# Antibody variants against a Mycolicibacterium DUF732 protein

Target, a DUF732 domain-containing protein from Mycolicibacterium: MAALLVGAGGVVAAAPANAGKDDDEFIELLDIEGVPYANETEVIRAGKQYCLDRSRPNANMGQVNNDVMTKMEWSISELQDFARSAMRTLC

Starting antibody Fv, numbered sequentially along each chain: VH: EVKLVESGGGLVKPGGSLKLSCAASGFSVDEYYMSWVRQTADKRLEWVASINASGRTSYSGSVKGRFTISRDIARNILYLQMSSLRSEDTAMYYCARLDLDIRGLDYWGQGTLVTVSA VL: DVVVTQTPLSLPVSLGDQASISCRSSQSLRRSKRKTHLEWYLQKPGQSPKLLIYKVSNRFSGVPDRFSGSGSGTDFTLKISRVEAEDLGVYYCFQVHNGIWTFGGGTKLEIK

Modelled complex:
Amino acid sequence: MAALLVGAGGVVAAAPANAGKDDDEFIELLDIEGVPYANETEVIRAGKQYCLDRSRPNANMGQVNNDVMTKMEWSISELQDFARSAMRTLC
Amino acid sequence: EVKLVESGGGLVKPGGSLKLSCAASGFSVDEYYMSWVRQTADKRLEWVASINASGRTSYSGSVKGRFTISRDIARNILYLQMSSLRSEDTAMYYCARLDLDIRGLDYWGQGTLVTVSA
Amino acid sequence: DVVVTQTPLSLPVSLGDQASISCRSSQSLRRSKRKTHLEWYLQKPGQSPKLLIYKVSNRFSGVPDRFSGSGSGTDFTLKISRVEAEDLGVYYCFQVHNGIWTFGGGTKLEIK
Repeated sequence: MAALLVGAGGVVAAAPANAGKDDDEFIELLDIEGVPYANETEVIRAGKQYCLDRSRPNANMGQVNNDVMTKMEWSISELQDFARSAMRTLC
Repeated sequence: EVKLVESGGGLVKPGGSLKLSCAASGFSVDEYYMSWVRQTADKRLEWVASINASGRTSYSGSVKGRFTISRDIARNILYLQMSSLRSEDTAMYYCARLDLDIRGLDYWGQGTLVTVSA
Repeated sequence: DVVVTQTPLSLPVSLGDQASISCRSSQSLRRSKRKTHLEWYLQKPGQSPKLLIYKVSNRFSGVPDRFSGSGSGTDFTLKISRVEAEDLGVYYCFQVHNGIWTFGGGTKLEIK
């Protein structure tokens, strides 16, 4: 974990050493698998939210999956590719 | 150990059909992104088709509508059904596995030769 | 479609020479600085292709350290610091983008 606070008048929190790398790796897997997405920022947010949702106690994965498929307009197989890619990188 | 063995190649006339097989061992074909890659006489490598772990298929433009990639998970076999064959389909056909962790084709079979000739 | 252009097509060398092979990707205009991954394969005479370098610069298991990969964006290079007889064959670069798999045209490394 790398968090940097700069004193009064200018605190810059450094990103964790892996944050941007995990995002890049996630996008690469989606590109390899051919998962369609409108833009990288949107799909990275969806991936991170997916990881948070699945980690909740008593998560309703049926609902989580349906919400992602609806928002991203994905088939079940595209969701599976997305989920596998998120699990290998962001989760 | 990981092994891929292609079979089913041969001589076929234009317009004909042929089905290639790739017997896999040491891993399950539904756990990896599997592909067929061909090599023409001029040594160029051309991607043909792929099927990922979820079962989603992709085809190069040159074969789309004529070739079908499929798998038999129980027997651990990858297939390529080729139809409406043309002379430009003449090539050595390789079965290859893409490892998503390294993002590369880490294992290839020995290839099976398909010759399309009048 | 992405086109991957590889140069030279033929590279005659003497054993012990340094060799350098280039690969250029014809990417569409991109606004992101996201790194594009590229792999290198070697096909020795009578064999199937074998993975040599993945993710631009990482040597695959068993690949000698005389092989090095570098590059970014659209331009990538494979270098062999001291060519040995076992290095002879055809080298290919490779990319996957948006489910489309693209190989370079190949570079034949051969004895002068």

All structures and binding outcomes here are in silico predictions, not measurements.

## 1. Heavy 100

Mutating heavy leucine 100 to valine, in CDR-H3, left predicted binding about the same. Like leucine, valine packed against target Leu29, and it also touched Ile32. Heavy Arg103 gained a hydrogen bond to the backbone of target Glu28 but left Leu29, and both it and light Lys55 lost their salt bridges to target Glu25. The gains and losses may have cancelled. The starting design remained the reference.

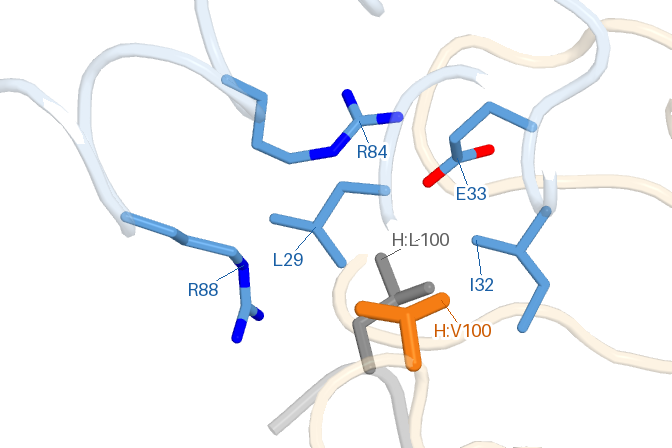
Heavy leucine 100 to valine near target Leu29, Ile32 and Glu33, with the old side chain gray, the new one orange and target residues blue. Here and below, any dashes link polar atoms that lie close in one sampled model; the description keeps to bonds found in a majority of the models.

## 2. Heavy 52

With heavy asparagine 52 changed to lysine, predicted binding was weaker. This CDR-H2 asparagine had hydrogen-bonded to target Glu33 and Asp81. Lysine merely rested against Glu33, forming no salt bridge despite its charge, and heavy Ser54 lost its hydrogen bond to target Arg84. A well-placed amide apparently suited this site better than a long, flexible cation, so asparagine stayed.

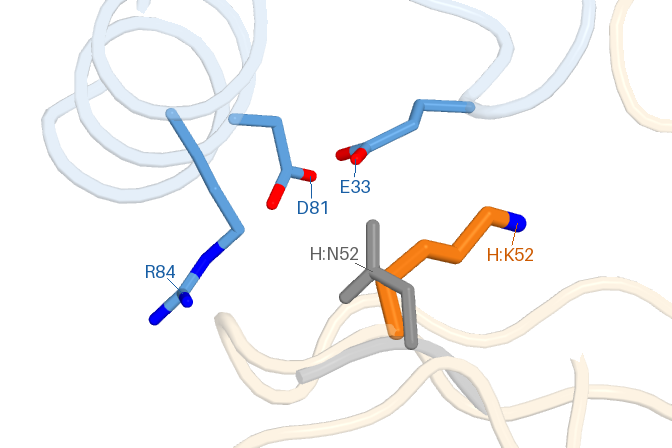
Heavy asparagine 52 to lysine, with target Glu33, Asp81 and Arg84.

## 3. Heavy 33, light 37 and light 99

This variant combined heavy tyrosine 33 to aspartate, light histidine 37 to serine and light glycine 99 to alanine. It was a better predicted binder and became the reference.

In CDR-H1, the tyrosine had packed on target Ile32 and Glu33 and hydrogen-bonded to the Ile32 backbone, whereas aspartate simply put a like charge near Glu33. In CDR-L1, serine gave up the histidine's contact with target Glu28. In CDR-L3, the backbone hydrogen bond at light 99 moved from target Asp31 to Ile32, while light His97 came against Asp31. These contacts did not explain the gain, and no single mutation could be credited.

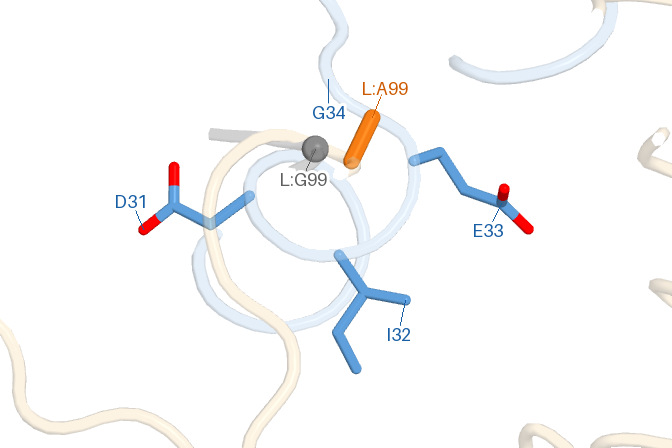
Light glycine 99 to alanine beside target Asp31, Ile32, Glu33 and Gly34.

## 4. Heavy 56, heavy 100 and light 32

Heavy arginine 56 to glutamine, heavy leucine 100 to tyrosine and light serine 32 to tyrosine together made a far poorer predicted binder, which was discarded. The model could not place it reliably. In the reference, heavy Arg56 in CDR-H2 had paired with target Asp81, lain against Ser77 and Glu78, and hydrogen-bonded to the backbone of Glu33 and Gly34. Losing its charge and reach was a plausible cause, though crowding where heavy Leu100 had met target Leu29 and Glu33 could also have contributed. Light Ser32 had only grazed target Glu40.

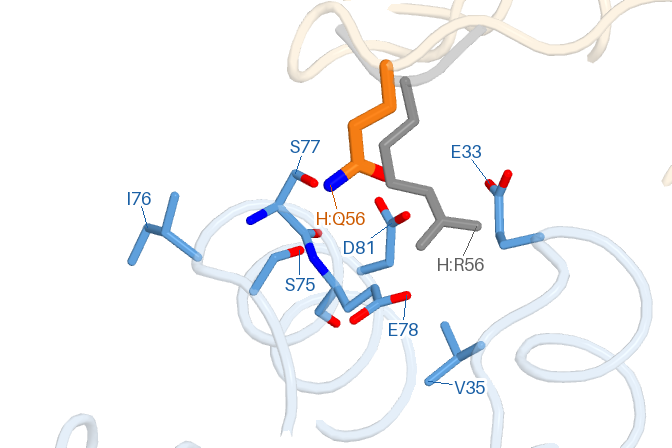
Heavy arginine 56 to glutamine, laid onto the reference pose near target Glu33, Ser77, Glu78 and Asp81.

## 5. Heavy 33

Changing heavy aspartate 33 to asparagine made no clear difference by the score. The amide replaced the like-charge approach to target Glu33 with a hydrogen bond. That looked like tidier chemistry, but the result suggested that the repulsion had cost little. Aspartate was retained.

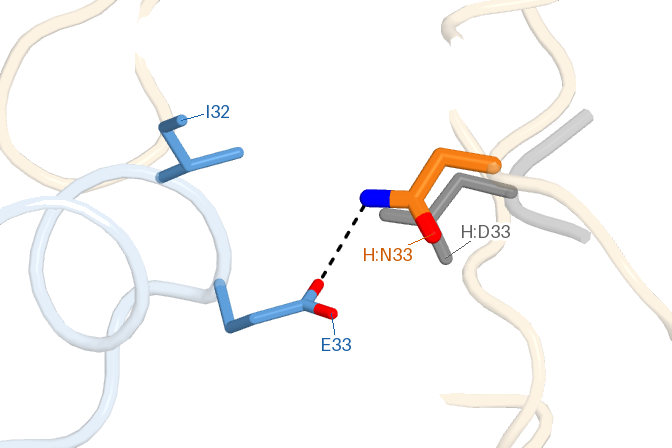
Heavy aspartate 33 to asparagine, with target Ile32 and Glu33.

## 6. Heavy 52

Heavy asparagine 52 to tyrosine was predicted to destabilize the complex and was dropped. As with lysine, the hydrogen bonds to target Glu33 and Asp81 gave way to packing on Glu33, and heavy Ser54 lost its bond to target Arg84. Light His97 and Asn98 also lost contacts with target Asp31. A new salt bridge from heavy Asp33 to target Arg84, and new contacts from heavy Arg103 to target Glu25, apparently did not compensate.

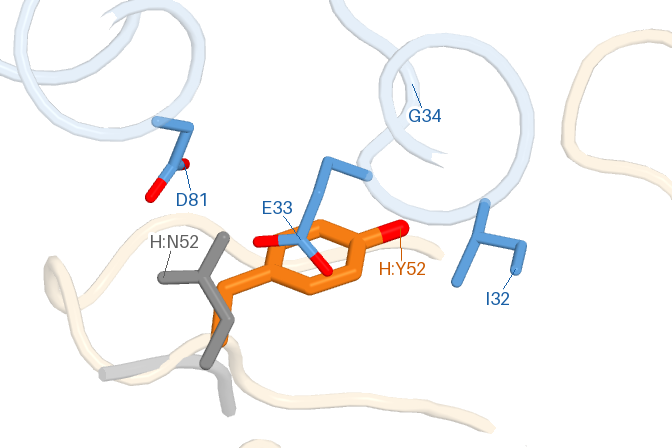
Heavy asparagine 52 to tyrosine among target Ile32, Glu33, Gly34 and Asp81.

## 7. Heavy 58 and 102

When heavy serine 58 went to histidine and heavy isoleucine 102 to leucine, the modelled interaction got stronger, and this variant became the reference. The longer histidine in CDR-H2 just reached target Glu33, where serine had made no lasting contact. Neither side chain at heavy 102, in CDR-H3, engaged the target. Light His97 left target Asp31, and light Ala99 lost its backbone bond to target Ile32. The contacts offered little explanation, and the two mutations were not tested apart.

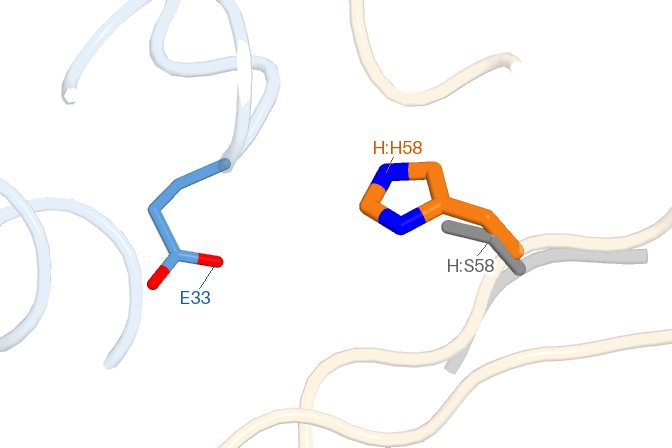
Heavy serine 58 to histidine near target Glu33.

## 8. Heavy 100, heavy 101 and light 37

A variant carrying heavy leucine 100 to lysine, heavy aspartate 101 to lysine and light serine 37 to asparagine was far inferior by the score. It had no dependable binding pose and was set aside. Heavy Leu100 had packed on target Leu29, Glu33 and Arg88, heavy Asp101 had formed a salt bridge with Arg88, and light Ser37 had made a backbone hydrogen bond to target Glu28. Although this face of the target was largely acidic, the lysines would have sat beside an arginine. Repulsion and lost hydrophobic packing were plausible causes, but neither was isolated.

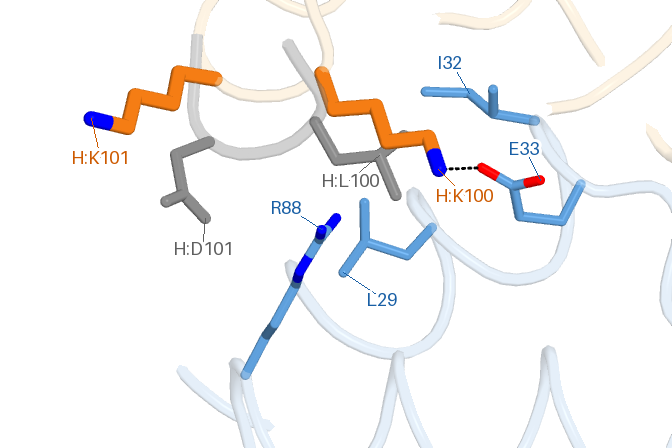
Heavy leucine 100 and aspartate 101 to lysine, with target Leu29, Ile32, Glu33 and Arg88.

## 9. Heavy 53, heavy 101 and light 32

Next came heavy alanine 53 to tyrosine, heavy aspartate 101 to tyrosine and light serine 32 to lysine. Predicted binding was much weaker, and the reference stood.

Heavy Tyr53 packed on target Arg84, which alanine had only brushed. Heavy Tyr101, however, exchanged the salt bridge with target Arg88 for a glancing contact with Glu25, and heavy Leu100 moved from target Glu33 and Arg88 toward Ile32. Light Lys32 lost the serine's hydrogen bond to target Glu40 and found no replacement. Suspicion again fell on removing the acid opposite Arg88, though the other mutations could have shared the cost.

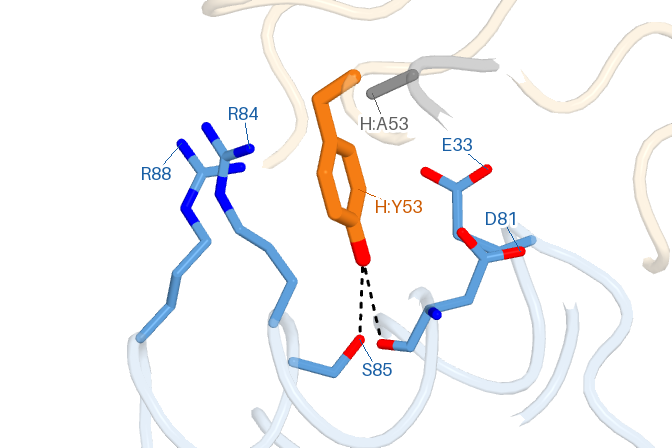
Heavy alanine 53 to tyrosine near target Asp81, Arg84 and Arg88.

## 10. Heavy 103

Heavy arginine 103 to valine was predicted to destabilize the complex severely. This CDR-H3 arginine had formed a salt bridge with target Glu28 while packing on Leu29 and Ile32. Valine made no steady contact, and the pose shifted: heavy Leu100 came off target Leu29 and Arg88, and light Arg34 lost its salt bridge to target Glu40. Arginine, with a charged tip on a long aliphatic stem, seemed to anchor the interface by serving acidic and hydrophobic neighbours at once. It was kept.

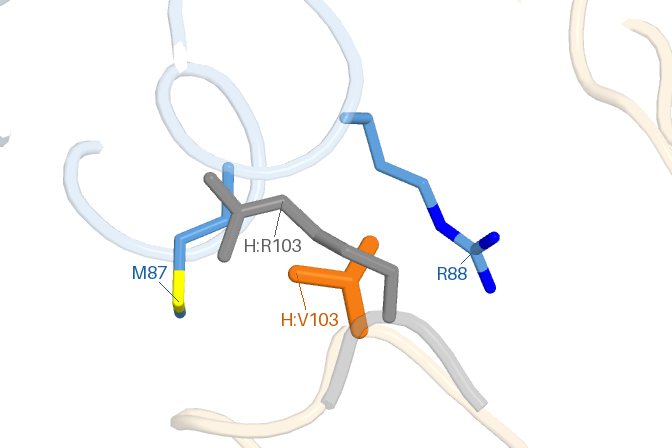
Heavy arginine 103 to valine, with the reference laid onto the new pose and target Met87 and Arg88 drawn.

## 11. Light 101

Mutating light tryptophan 101 to phenylalanine gave stronger predicted binding and a new reference. Neither ring, in CDR-L3, made steady contact with the target, and the changes appeared in CDR-H2 instead. Heavy Asn52 switched its hydrogen bond from the side chain of target Glu33 to the backbone and packed on Asp81, while heavy His58 also bonded to the Glu33 backbone. Since this light position usually lies against the heavy domain, the smaller ring may have let the loops settle differently.

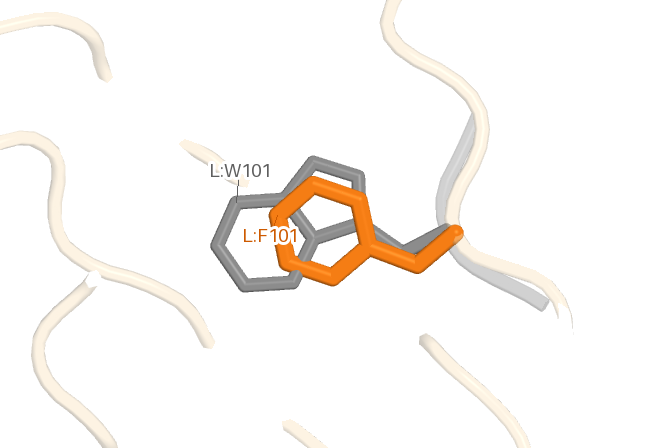
Light tryptophan 101 to phenylalanine, with no target residue close enough to draw.

## 12. Heavy 98, light 32 and light 34

Heavy leucine 98 to phenylalanine, light serine 32 to glycine and light arginine 34 to proline left the modelled interaction essentially unchanged, and were not adopted. Heavy Phe98 in CDR-H3 packed more fully on target Ile32, though heavy Leu100 lost that contact. In CDR-L1, glycine dropped a faint contact with target Glu40, and proline gave up the arginine's salt bridge to Glu40 and its packing on Ile27. Light Lys33 now paired with target Asp24, and light Thr36 hydrogen-bonded to target Glu28, so the loop may have compensated through other acidic partners.

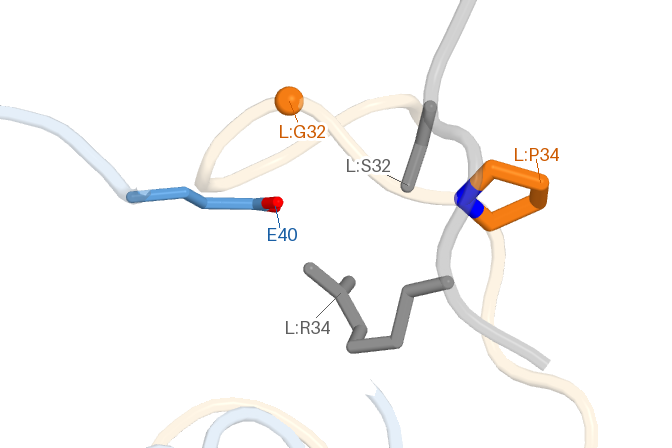
Light arginine 34 to proline and serine 32 to glycine near target Glu40, with the reference laid onto the new pose.

## 13. Heavy 54 and light 33

The variant with heavy serine 54 to isoleucine and light lysine 33 to arginine was a poorer predicted binder and was not kept. Serine had packed on target Ser77 and hydrogen-bonded to Asp81. Isoleucine spread across Ser77, Gln80, Asp81 and Arg84 but could not make that bond. Heavy Asp33 lost the salt bridge it had by then formed with target Arg84, and heavy Asn52 returned to the side chain of target Glu33. Light Arg33 paired with target Asp23, whereas lysine had skimmed Asp24. A hydrophobic group in a polar network seemed the likelier culprit, though it was not tested alone.

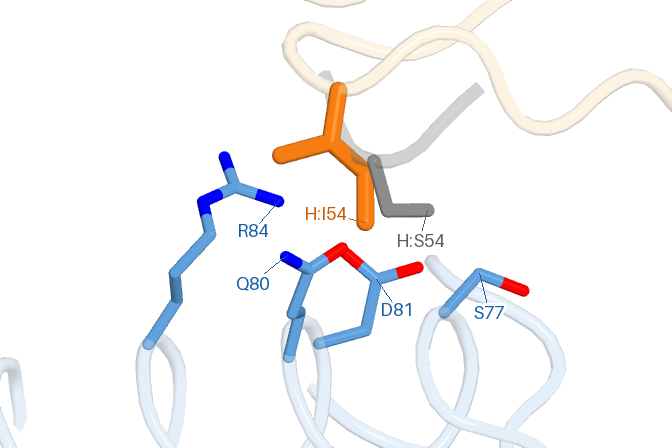
Heavy serine 54 to isoleucine against target Ser77, Gln80, Asp81 and Arg84.

## 14. Heavy 98, 101 and 103

Heavy leucine 98 to glycine, aspartate 101 to glutamate and arginine 103 to serine made predicted binding far weaker, so the reference was unchanged. No trustworthy pose emerged. Heavy Arg103 had bridged to target Glu25 and Glu28 and packed on Leu29 and Ile32, and the valine variant suggested that its loss could be enough. The longer acid opposite target Arg88, and the removal of heavy Leu98 from the edge of target Ile32, could not be judged separately.

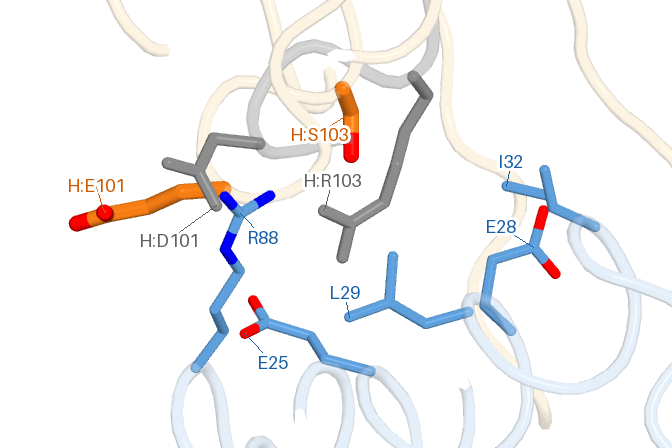
Heavy arginine 103 to serine and aspartate 101 to glutamate, with target Glu25, Glu28, Leu29, Ile32 and Arg88.

## 15. Heavy 52 and 98

With heavy asparagine 52 to glutamine and heavy leucine 98 to phenylalanine, the variant was level with the reference by the score and did not replace it. Glutamine lost target Asp81 but, unlike lysine or tyrosine, kept a hydrogen bond to Glu33, through its backbone, which may explain the tolerance. Heavy Phe98 packed on target Ile32, and light Ala99 regained a backbone bond there. Against this, heavy His58, heavy Arg103 and light Lys55 lost contacts with target Glu33, Leu29 and Glu25, respectively.

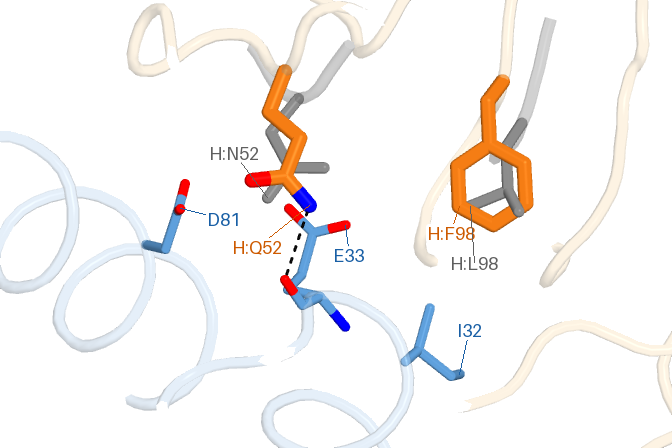
Heavy asparagine 52 to glutamine and leucine 98 to phenylalanine, with target Ile32, Glu33 and Asp81.

## 16. Light 32

Light serine 32 to alanine had no appreciable effect on predicted binding. Serine had only just reached target Glu40, and alanine made no lasting contact, so the hydroxyl appeared to contribute little. The reference kept serine.

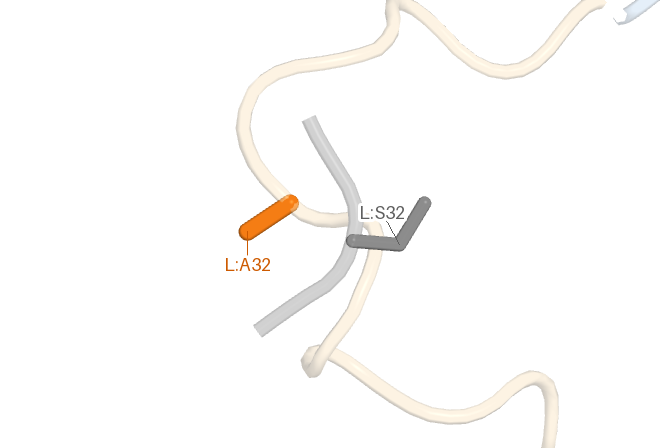
Light serine 32 to alanine, with the reference laid onto the new pose and no target residue near enough to draw.

## 17. Light 34 and 99

After light arginine 34 to histidine and light alanine 99 to proline, the modelled interaction got weaker, and neither mutation was kept. Histidine packed on and hydrogen-bonded to target Asp24, abandoning the arginine's contacts with Ile27 and Glu40. Proline, which has no backbone NH, lost the alanine's backbone bond to target Asp31 and only brushed Asp31, Ile32 and Gly34. Because light Arg34 had been replaced earlier without net cost, the change at light 99 was the more suspect, but it was not isolated.

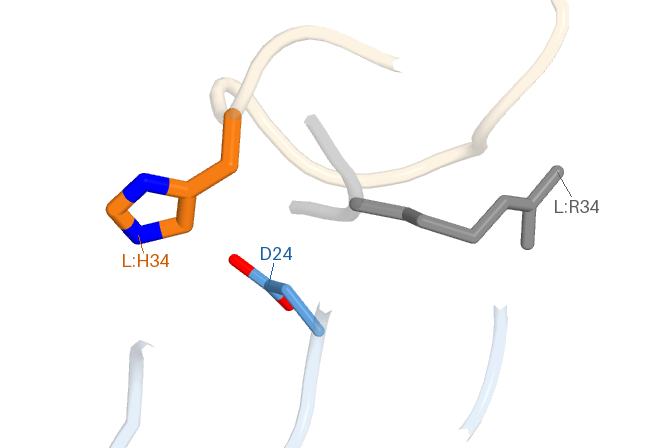
Light arginine 34 to histidine near target Asp24, with the reference laid onto the new pose.

## The best design and what the target wants

The best design was variant 11, a far better predicted binder than the start, with a confidently modelled interface. It carried heavy Asp33, His58 and Leu102, and light Ser37, Ala99 and Phe101.

Its sequence: VH: EVKLVESGGGLVKPGGSLKLSCAASGFSVDEYDMSWVRQTADKRLEWVASINASGRTHYSGSVKGRFTISRDIARNILYLQMSSLRSEDTAMYYCARLDLDLRGLDYWGQGTLVTVSA VL: DVVVTQTPLSLPVSLGDQASISCRSSQSLRRSKRKTSLEWYLQKPGQSPKLLIYKVSNRFSGVPDRFSGSGSGTDFTLKISRVEAEDLGVYYCFQVHNAIFTFGGGTKLEIK

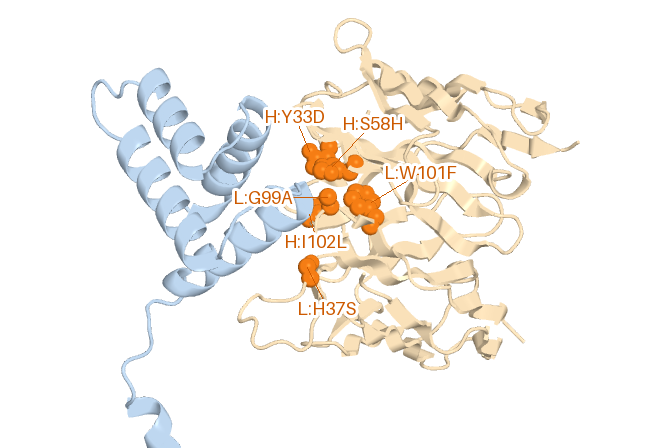
The final complex, with the target pale blue, the antibody pale orange and side chains that differ from the start as orange spheres.

The predictions favored a long, basic side chain at heavy 103, pairing with target Glu25 and Glu28 while covering Leu29 and Ile32. This was the best-supported requirement. They also favored an aliphatic residue at heavy 100 and, on the evidence of combined mutations, aspartate at heavy 101 opposite target Arg88 and arginine at heavy 56 opposite target Asp81.

Around target Glu33 and Asp81, the preference was for hydrogen bonding, with an amide at heavy 52 and probably a small polar residue at heavy 54. On the light chain, the favored designs kept a backbone bond from position 99 to target Asp31 or Ile32, and phenylalanine outperformed tryptophan at 101 without steady target contact. Light 32 tolerated alanine, and heavy 33 accepted aspartate or asparagine.

The predictions argued against short side chains at heavy 103 and against lysine or tyrosine at heavy 52. Less certainly, they disfavored positive charge facing target Arg88, hydrophobic bulk at heavy 54 and proline at light 99.